# A Nanobody on an OmpR/PhoB-Type Domain: A Study in Loop Chemistry

## The starting interface

The target is an OmpR/PhoB-type domain-containing protein from Hyphomicrobiales. The binder is a nanobody of 114 residues, which meets the target through its three variable loops, CDR1, CDR2 and CDR3. Both sequences are numbered straight along the chain.

Target sequence: MVAQVVAILRDRRSELADAISRLERQVSQHRVDLDDITATMRLFDPDVPHKTATMTAAPRKRNDWFRPGECRRLIYDVLREADRPLTTREVAGAVMVTKAMAIDDARTCELIYKAVHSSLKRANDTIKCVEVAGAAAWQVI

Starting binder sequence: QVQLQESGGGLVQAGGSLRLSCAASGSTSMILGMGWYRQAPGKQREFVAISDFFGTNYAGSVKGRFTISRDNAKNTVYLQMNSLEPEDTAVYYCNVNTIRGRYWGQGTQVTVSA

Modelled complex:
Amino acid sequence: MVAQVVAILRDRRSELADAISRLERQVSQHRVDLDDITATMRLFDPDVPHKTATMTAAPRKRNDWFRPGECRRLIYDVLREADRPLTTREVAGAVMVTKAMAIDDARTCELIYKAVHSSLKRANDTIKCVEVAGAAAWQVI
Amino acid sequence: QVQLQESGGGLVQAGGSLRLSCAASGSTSMILGMGWYRQAPGKQREFVAISDFFGTNYAGSVKGRFTISRDNAKNTVYLQMNSLEPEDTAVYYCNVNTIRGRYWGQGTQVTVSA
Repeated sequence: MVAQVVAILRDRRSELADAISRLERQVSQHRVDLDDITATMRLFDPDVPHKTATMTAAPRKRNDWFRPGECRRLIYDVLREADRPLTTREVAGAVMVTKAMAIDDARTCELIYKAVHSSLKRANDTIKCVEVAGAAAWQVI
Repeated sequence: QVQLQESGGGLVQAGGSLRLSCAASGSTSMILGMGWYRQAPGKQREFVAISDFFGTNYAGSVKGRFTISRDNAKNTVYLQMNSLEPEDTAVYYCNVNTIRGRYWGQGTQVTVSA
């Protein structure tokens, strides 16, 4: 029973890994094609945006930026130092400043934002969400 | 305490350009973002543009005409305003957000004549 379940799950994991690899290759090719088309469009209309932004970046690992427990610890440090409730965007920015992160693309910033937001939502026993000027903000209880 | 020094306002004809600047001094550690708001006579203060770690954002009414930029070494934010319209007439306020507070400049008048 258990051995058969693990074998079935192992096969499905392998299938998903193969599918992910093929999709990643397709994404890479489409990014190249998009860049080529954009460069061609610039020959006729120089107002076309110079890049399609962060869409050409490879996927990033979500957890490479923090050691175990570090994101939560930094969030508490930031919120304890603050004299006011901070939005998720403000908390994430302060965490990046504290880590002296050299963030040079919007996709990496978005992934860090999502990691911080998830950590904030899981800390509902020690951090509360309040409304400030129509926006959600966080403070320690 | 953060002190803000705004400059670059004035009178300009429609279609013209102005460049606002705002320098932050004092306790400027942990600046999370810098931006611009404006208030026309008889209206509420409204968002214009912000620059933070996540990029730039603009109010829809100024998108494509205004460009915000920062010089982090000088803790200075700029607002390049092109294709100005009479509806852009307002007092423009610099805003700096830190984890300790939100700070506002005294404002600089921008007047766009028809």

The structures and the binding outcomes described here were all computed, by modelling each interface and scoring the model, and none was measured.

In the starting model, the binder sat across a mostly helical surface of the target. From CDR1, M30 lay against the target's A94 and V97, and L32 against its E90 and A94. In CDR2, D52 formed a salt bridge with the target's R89, F53 rested on G93, M96 and V97, and F54 reached R89, A92, M96, C109 and Y113. CDR3 covered the loop running from the target's A82 to L86 and the acidic residue just before it. There, I99 touched E81 and L86 and shared a backbone-to-backbone hydrogen bond with D83, R100 formed a salt bridge with E81, and the backbone of T98 bonded to R84.

The mutations were tried in rounds, each made on the best design so far.

## The far end of CDR3

Round 1 tested R102Y, near the end of CDR3. The modelled interaction got stronger, and Y102 was carried forward. The binder's R102 had made no steady contact with the target, whereas Y102 rested on the target's R84 and hydrogen-bonded to it. Elsewhere, the binder's N97 gained a hydrogen bond to E90, while R100 lost its salt bridge with E81. A likely reason for the gain is that a neutral aromatic residue suits the neighbourhood of a target arginine better than a second positive charge does.

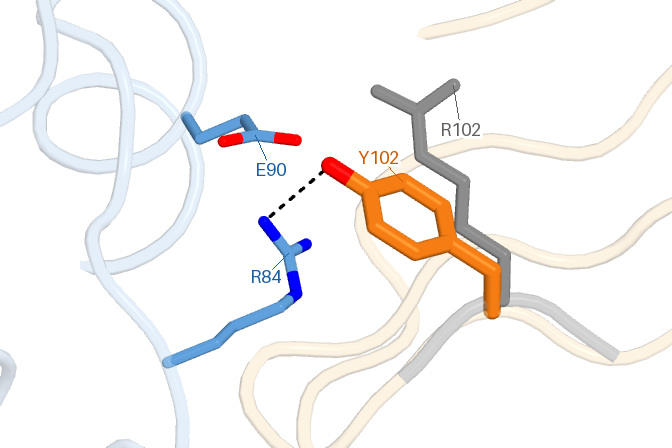
R102Y beside the target's R84 and E90, with the old side chain in gray, the new one in orange and the target's residues in blue. Here and below, any dashes link polar atoms that lie close in one sampled model; the discussion ignores those that don't recur across predictions.

## L32 and the helix surface under CDR1

Round 2 joined L32R in CDR1 to I99Y in CDR3. It was a far poorer predicted binder, so both positions reverted. L32 had been lying against the target's E90 and A94, and I99 against E81, A82 and L86. The variant's model did not settle into a dependable arrangement, so its new contacts cannot be read. Two oily side chains had been replaced by larger, more polar ones, but the pair alone cannot show which did the harm.

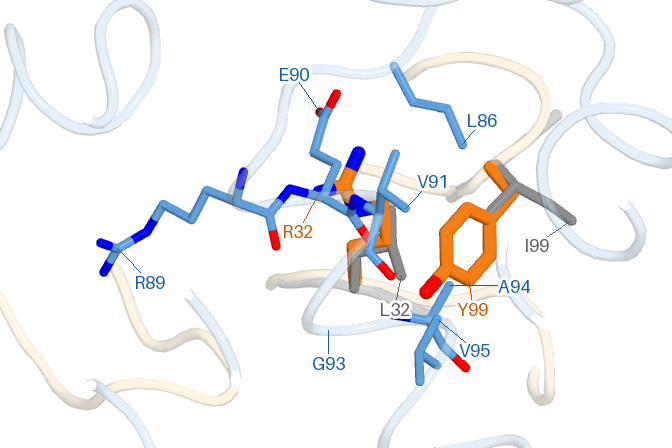
L32R and I99Y, laid onto the earlier design's pose, near the target's L86, E90 and A94.

Round 3 took L32N by itself. Predicted binding was sharply reduced, and L32 was kept. Again the model gave no trustworthy placement for the new side chain. Asparagine is polar and shorter than leucine, so it probably makes a poor partner for the target's A94.

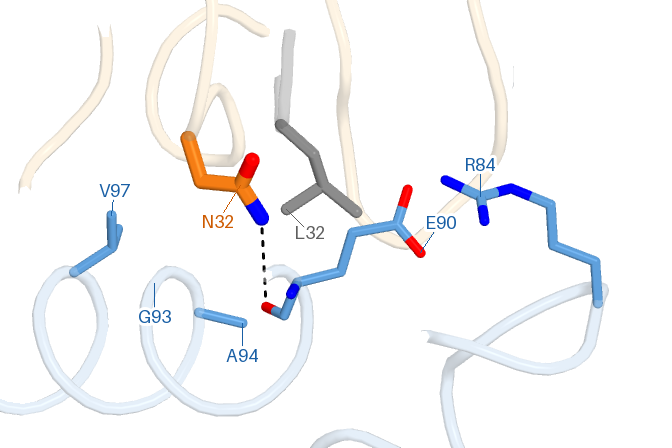
L32N near the target's E90 and A94.

Round 4 placed L32R alone. The outcome was a large predicted loss, and the leucine stayed. The target's E90 might seem to invite a positive charge here, yet no reliable pose emerged. Taken with the asparagine result, this suggests that the site values an oily side chain over a polar or charged one.

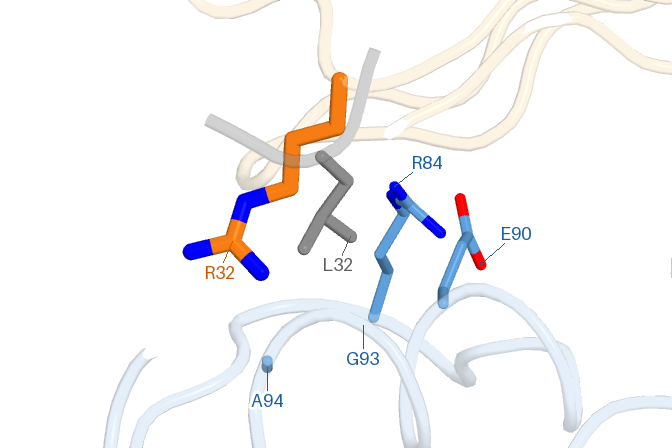
L32R near the target's E90 and A94.

## CDR2 and the acidic rim

Round 5 was Y58Q, at the end of CDR2. Predicted binding was essentially unchanged, and Y58 was retained. Neither the tyrosine nor the glutamine made a steady contact with the target. The only shift was that the binder's F54 also came to touch G93. A position that does not engage the target can plausibly change with little effect.

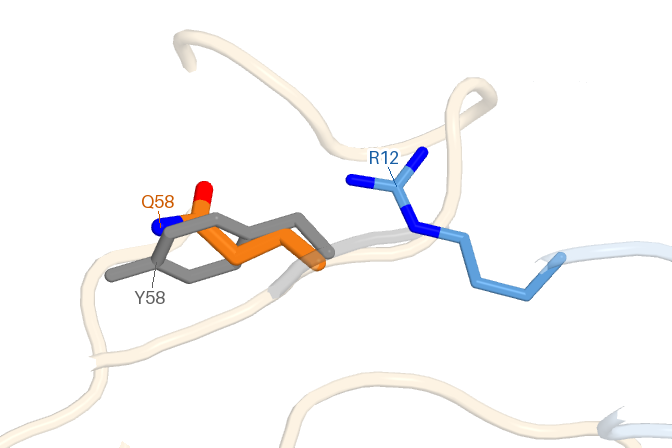
Y58Q, with the target's R12 as the nearest residue drawn.

Round 6 paired F53T in CDR2 with R100K in CDR3. The predicted effect was positive, and both mutations joined the best design so far. T53 kept the contacts with the target's G93 and M96 but gave up V97. K100 kept its predecessor's side-chain hydrogen bond to the backbone of E81 and its salt bridge with D83, and it added a salt bridge with E81. Lysine preserves the positive charge that this acidic rim appears to favor, though the gain cannot be divided between the two changes.

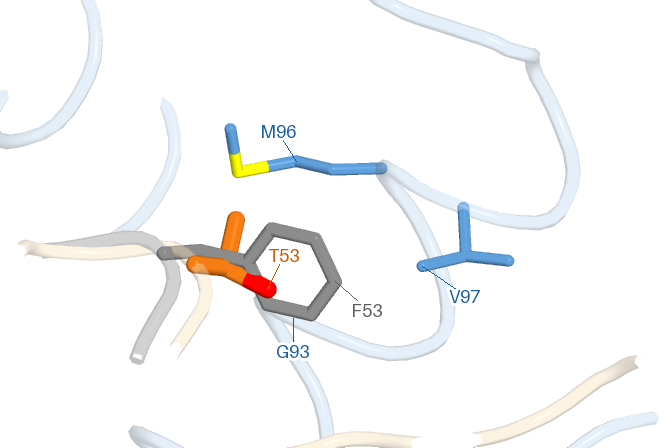
F53T near the target's G93, M96 and V97.

Round 7 combined I99M with K100R, neighbours in CDR3. The modelled interaction became much weaker, and I99 and K100 were restored. R100 made the same contacts as K100 had, with the target's E81 and D83. M99 gave up L86 for V78 but kept E81, A82 and the backbone bond to D83. Contacts so similar do not account for so large a loss.

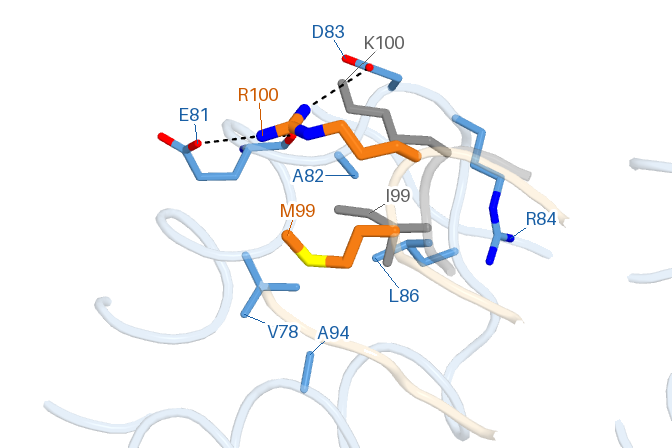
I99M and K100R near the target's E81, A82, D83 and L86.

## Loop tips against the target's helices

Round 8 brought together M30F in CDR1 and Y102R in CDR3. This was a poorer predicted binder, and neither mutation was kept. M30 had rested on the target's A94 and V97, while F30 made only glancing contact there. R102 formed a salt bridge with the target's E90 but lost the tyrosine's hydrogen bond to R84 and put a positive charge close to that arginine. Repulsion between like charges is a plausible part of the loss, although M30F may have contributed too.

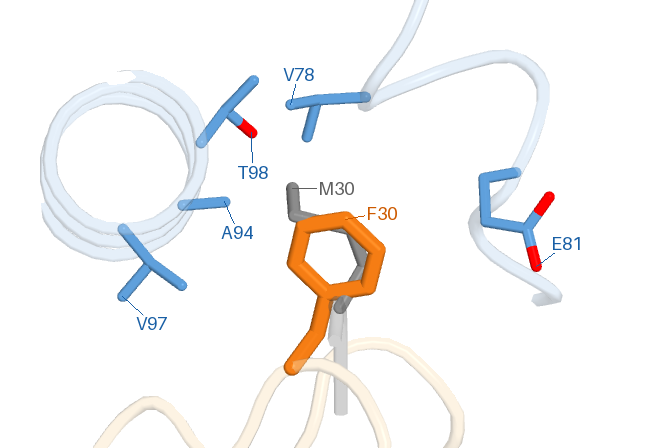
M30F near the target's A94 and V97.

Round 9 made F54A in CDR2 together with I99V in CDR3. Predicted binding fell, so F54 and I99 remained. F54 had covered the target's R89, A92, M96 and C109, and A54 reached nothing steadily. V99 kept A82, L86 and the backbone bond to D83 but lost E81. The whole pose also shifted, and the salt bridge between the binder's D52 and R89 disappeared. Alanine is probably too small to fill the space left by phenylalanine, but the valine's share is unknown.

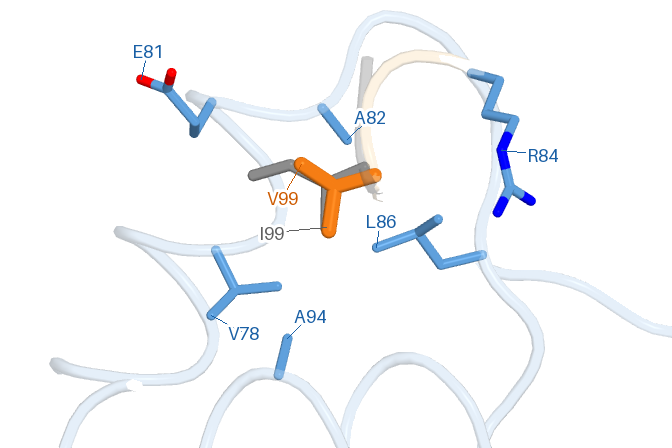
I99V near the target's E81, A82 and L86.

Round 10 tried T53V in CDR2 with I99L in CDR3. The modelled binding stayed about level, and the earlier residues were retained. V53 kept the target's M96 but lost G93, which the binder's F54 now touched instead. L99 reproduced all of the isoleucine's contacts, and Y102 gained a hydrogen bond to E90 as the pose moved. Swaps this close in size and character may simply have offset one another.

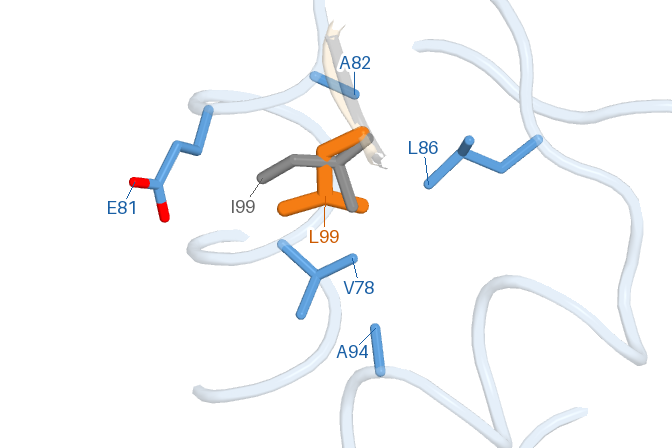
I99L near the target's E81, A82 and L86.

Round 11 changed two CDR2 residues, D52L and F54M. The result was a predicted loss, and neither went forward. The binder's D52 had held the target's R89 in a salt bridge, and L52 made no steady contact. M54 kept A92, M96 and C109 and added Y113, but it no longer touched R89. Losing the negative charge opposite an arginine is a reasonable explanation, with the methionine's effect left open.

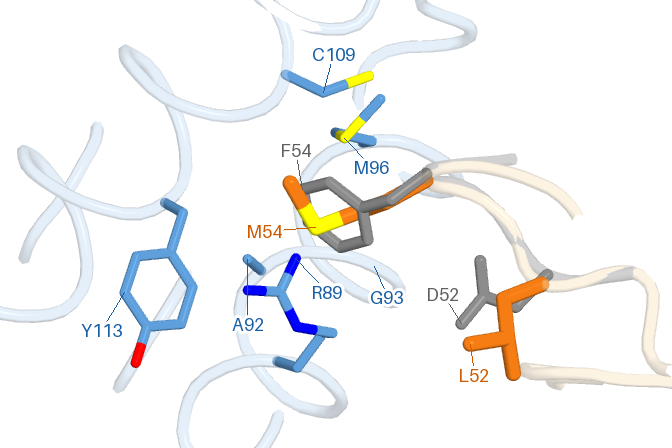
D52L and F54M near the target's R89, A92, M96 and C109.

Round 12 put F54L on its own. The modelled interaction grew stronger, and L54 entered the best design so far. The leucine held on to the target's R89, A92, M96 and C109 and added Y113, while D52 touched R89 more extensively. Some CDR3 contacts were given up: N97 lost hydrogen bonds to R84 and E90, and I99 lost L86. A smaller side chain that is still oily may suit this patch better than a bulky ring.

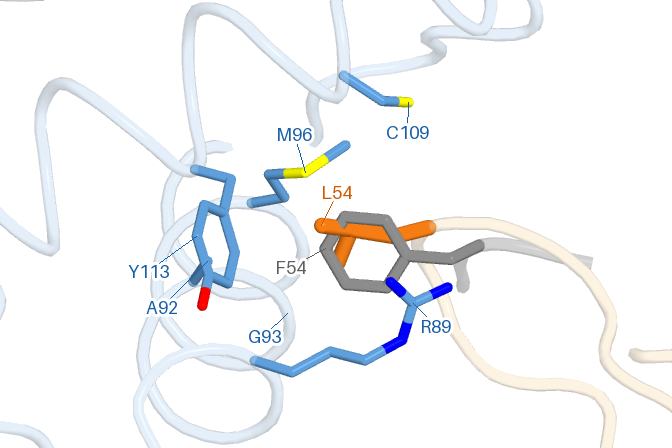
F54L near the target's R89, A92, M96, C109 and Y113.

## CDR3 against the acidic loop, and the flanks

Round 13 was K100P in CDR3. Predicted binding was reduced, and K100 stayed. The lysine's side chain had bonded to the backbone of the target's E81 and formed a salt bridge with D83. P100 could offer only backbone hydrogen bonds, to D83 and R84, and nonpolar contact with D83. N97 regained its bonds to R84 and E90, but this did not make up the difference. The loss of a positive charge facing acidic residues is the likeliest cause.

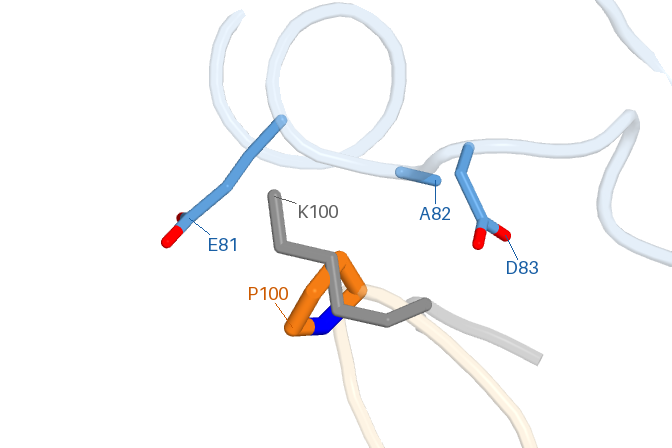
K100P near the target's E81, A82 and D83.

Round 14 was T28I, at the start of CDR1. It was a better predicted binder, and I28 was carried forward. Neither the threonine nor the isoleucine touched the target steadily, so the contacts do not explain the gain.

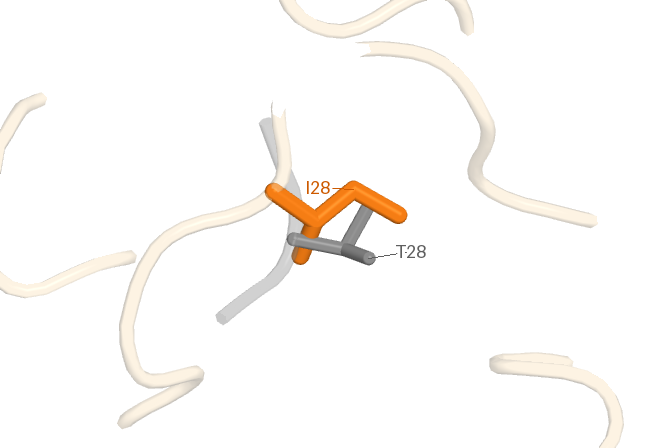
T28I, with no target residue close enough to be drawn.

Round 15 set N97Y beside I99Y in CDR3. The modelled interaction was far weaker, and both residues reverted. N97 had only brushed the target's R84 and E90, while I99 had lain against V78, E81 and A82. The model found no dependable position for either tyrosine. Two bulky rings may be too much for this closely covered stretch, but their effects cannot be separated.

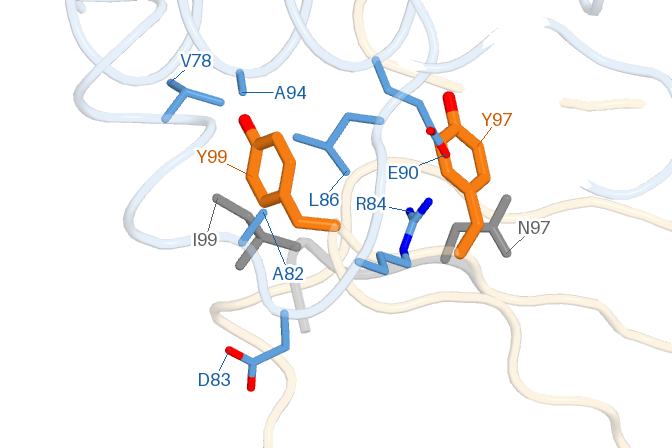
N97Y and I99Y, laid onto the earlier design's pose, near the target's V78, A82, R84 and E90.

Round 16 joined G33S in CDR1 to G101E in CDR3. The outcome was a predicted gain, and both were adopted. Position 33 made no steady contact before or after, and position 101 only grazed the target's R84 either way. A negative charge near that arginine could help, but the contacts do not establish it, and the serine may have contributed.

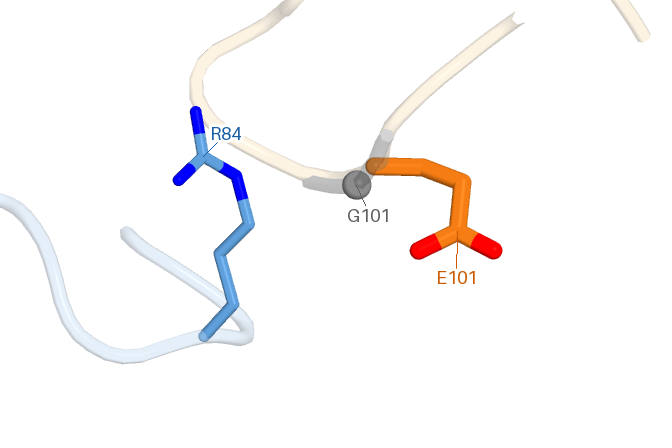
G101E near the target's R84.

Round 17 tested L32F in CDR1 with L54M in CDR2. Predicted binding dropped severely, and both leucines were kept. F32 held the target's L86, E90 and A94 and even added R84, while M54 matched every contact of L54. The one recorded loss was D52's nonpolar contact with R89. That seems too little to explain the size of the drop, and the two mutations cannot be told apart.

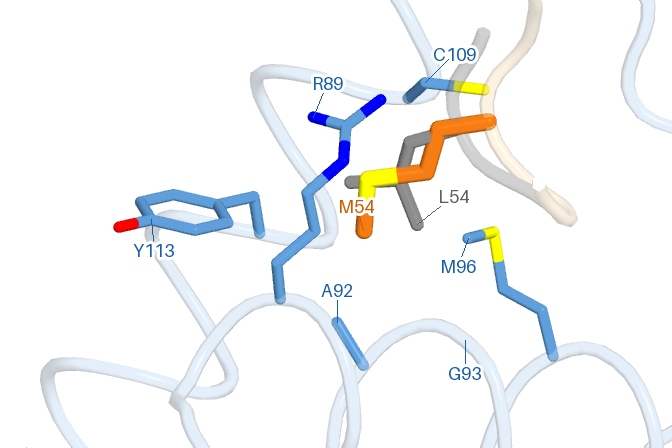
L54M near the target's R89, A92, M96, C109 and Y113.

## The finished interface

The best design overall was the one that emerged from round 16. It carried T28I, G33S, F53T, F54L, R100K, G101E and R102Y, and was predicted to bind far better than the starting nanobody.

Final binder sequence: QVQLQESGGGLVQAGGSLRLSCAASGSISMILSMGWYRQAPGKQREFVAISDTLGTNYAGSVKGRFTISRDNAKNTVYLQMNSLEPEDTAVYYCNVNTIKEYYWGQGTQVTVSA

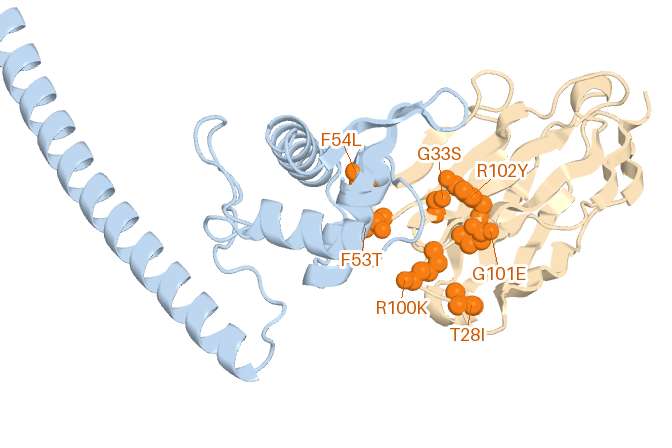
The whole final complex, with the target in pale blue, the binder in pale orange and the side chains that differ from the start as orange spheres.

## What this target wants from a binder

The predictions favor oily side chains of moderate size over the target's helices. Position 32 most clearly wants leucine: asparagine and arginine each failed badly alone, and phenylalanine failed in a pair. At position 54, leucine outdid phenylalanine by itself, while alanine and methionine appeared only in weaker pairs. Methionine at 30 is worth keeping, though phenylalanine was never tested there alone.

Charge should complement the target. An acid at 52 faces R89, and its replacement by leucine came with a loss, in a pair. Lysine at 100 suits E81 and D83. Proline there was worse alone, and arginine did poorly alongside I99M. Near R84, tyrosine at 102 was favored over arginine, and a return to arginine accompanied a loss.

Position 99 seems to want isoleucine or something very like it. Leucine was tolerated in a neutral pair, whereas tyrosine, methionine and valine all came in losing pairs. Threonine at 53 arrived in a winning pair, and position 58 accepted a change without effect. The gains involving 28, 33 and 101 show that positions with little or no direct contact can still matter to the prediction, for reasons the contacts leave open.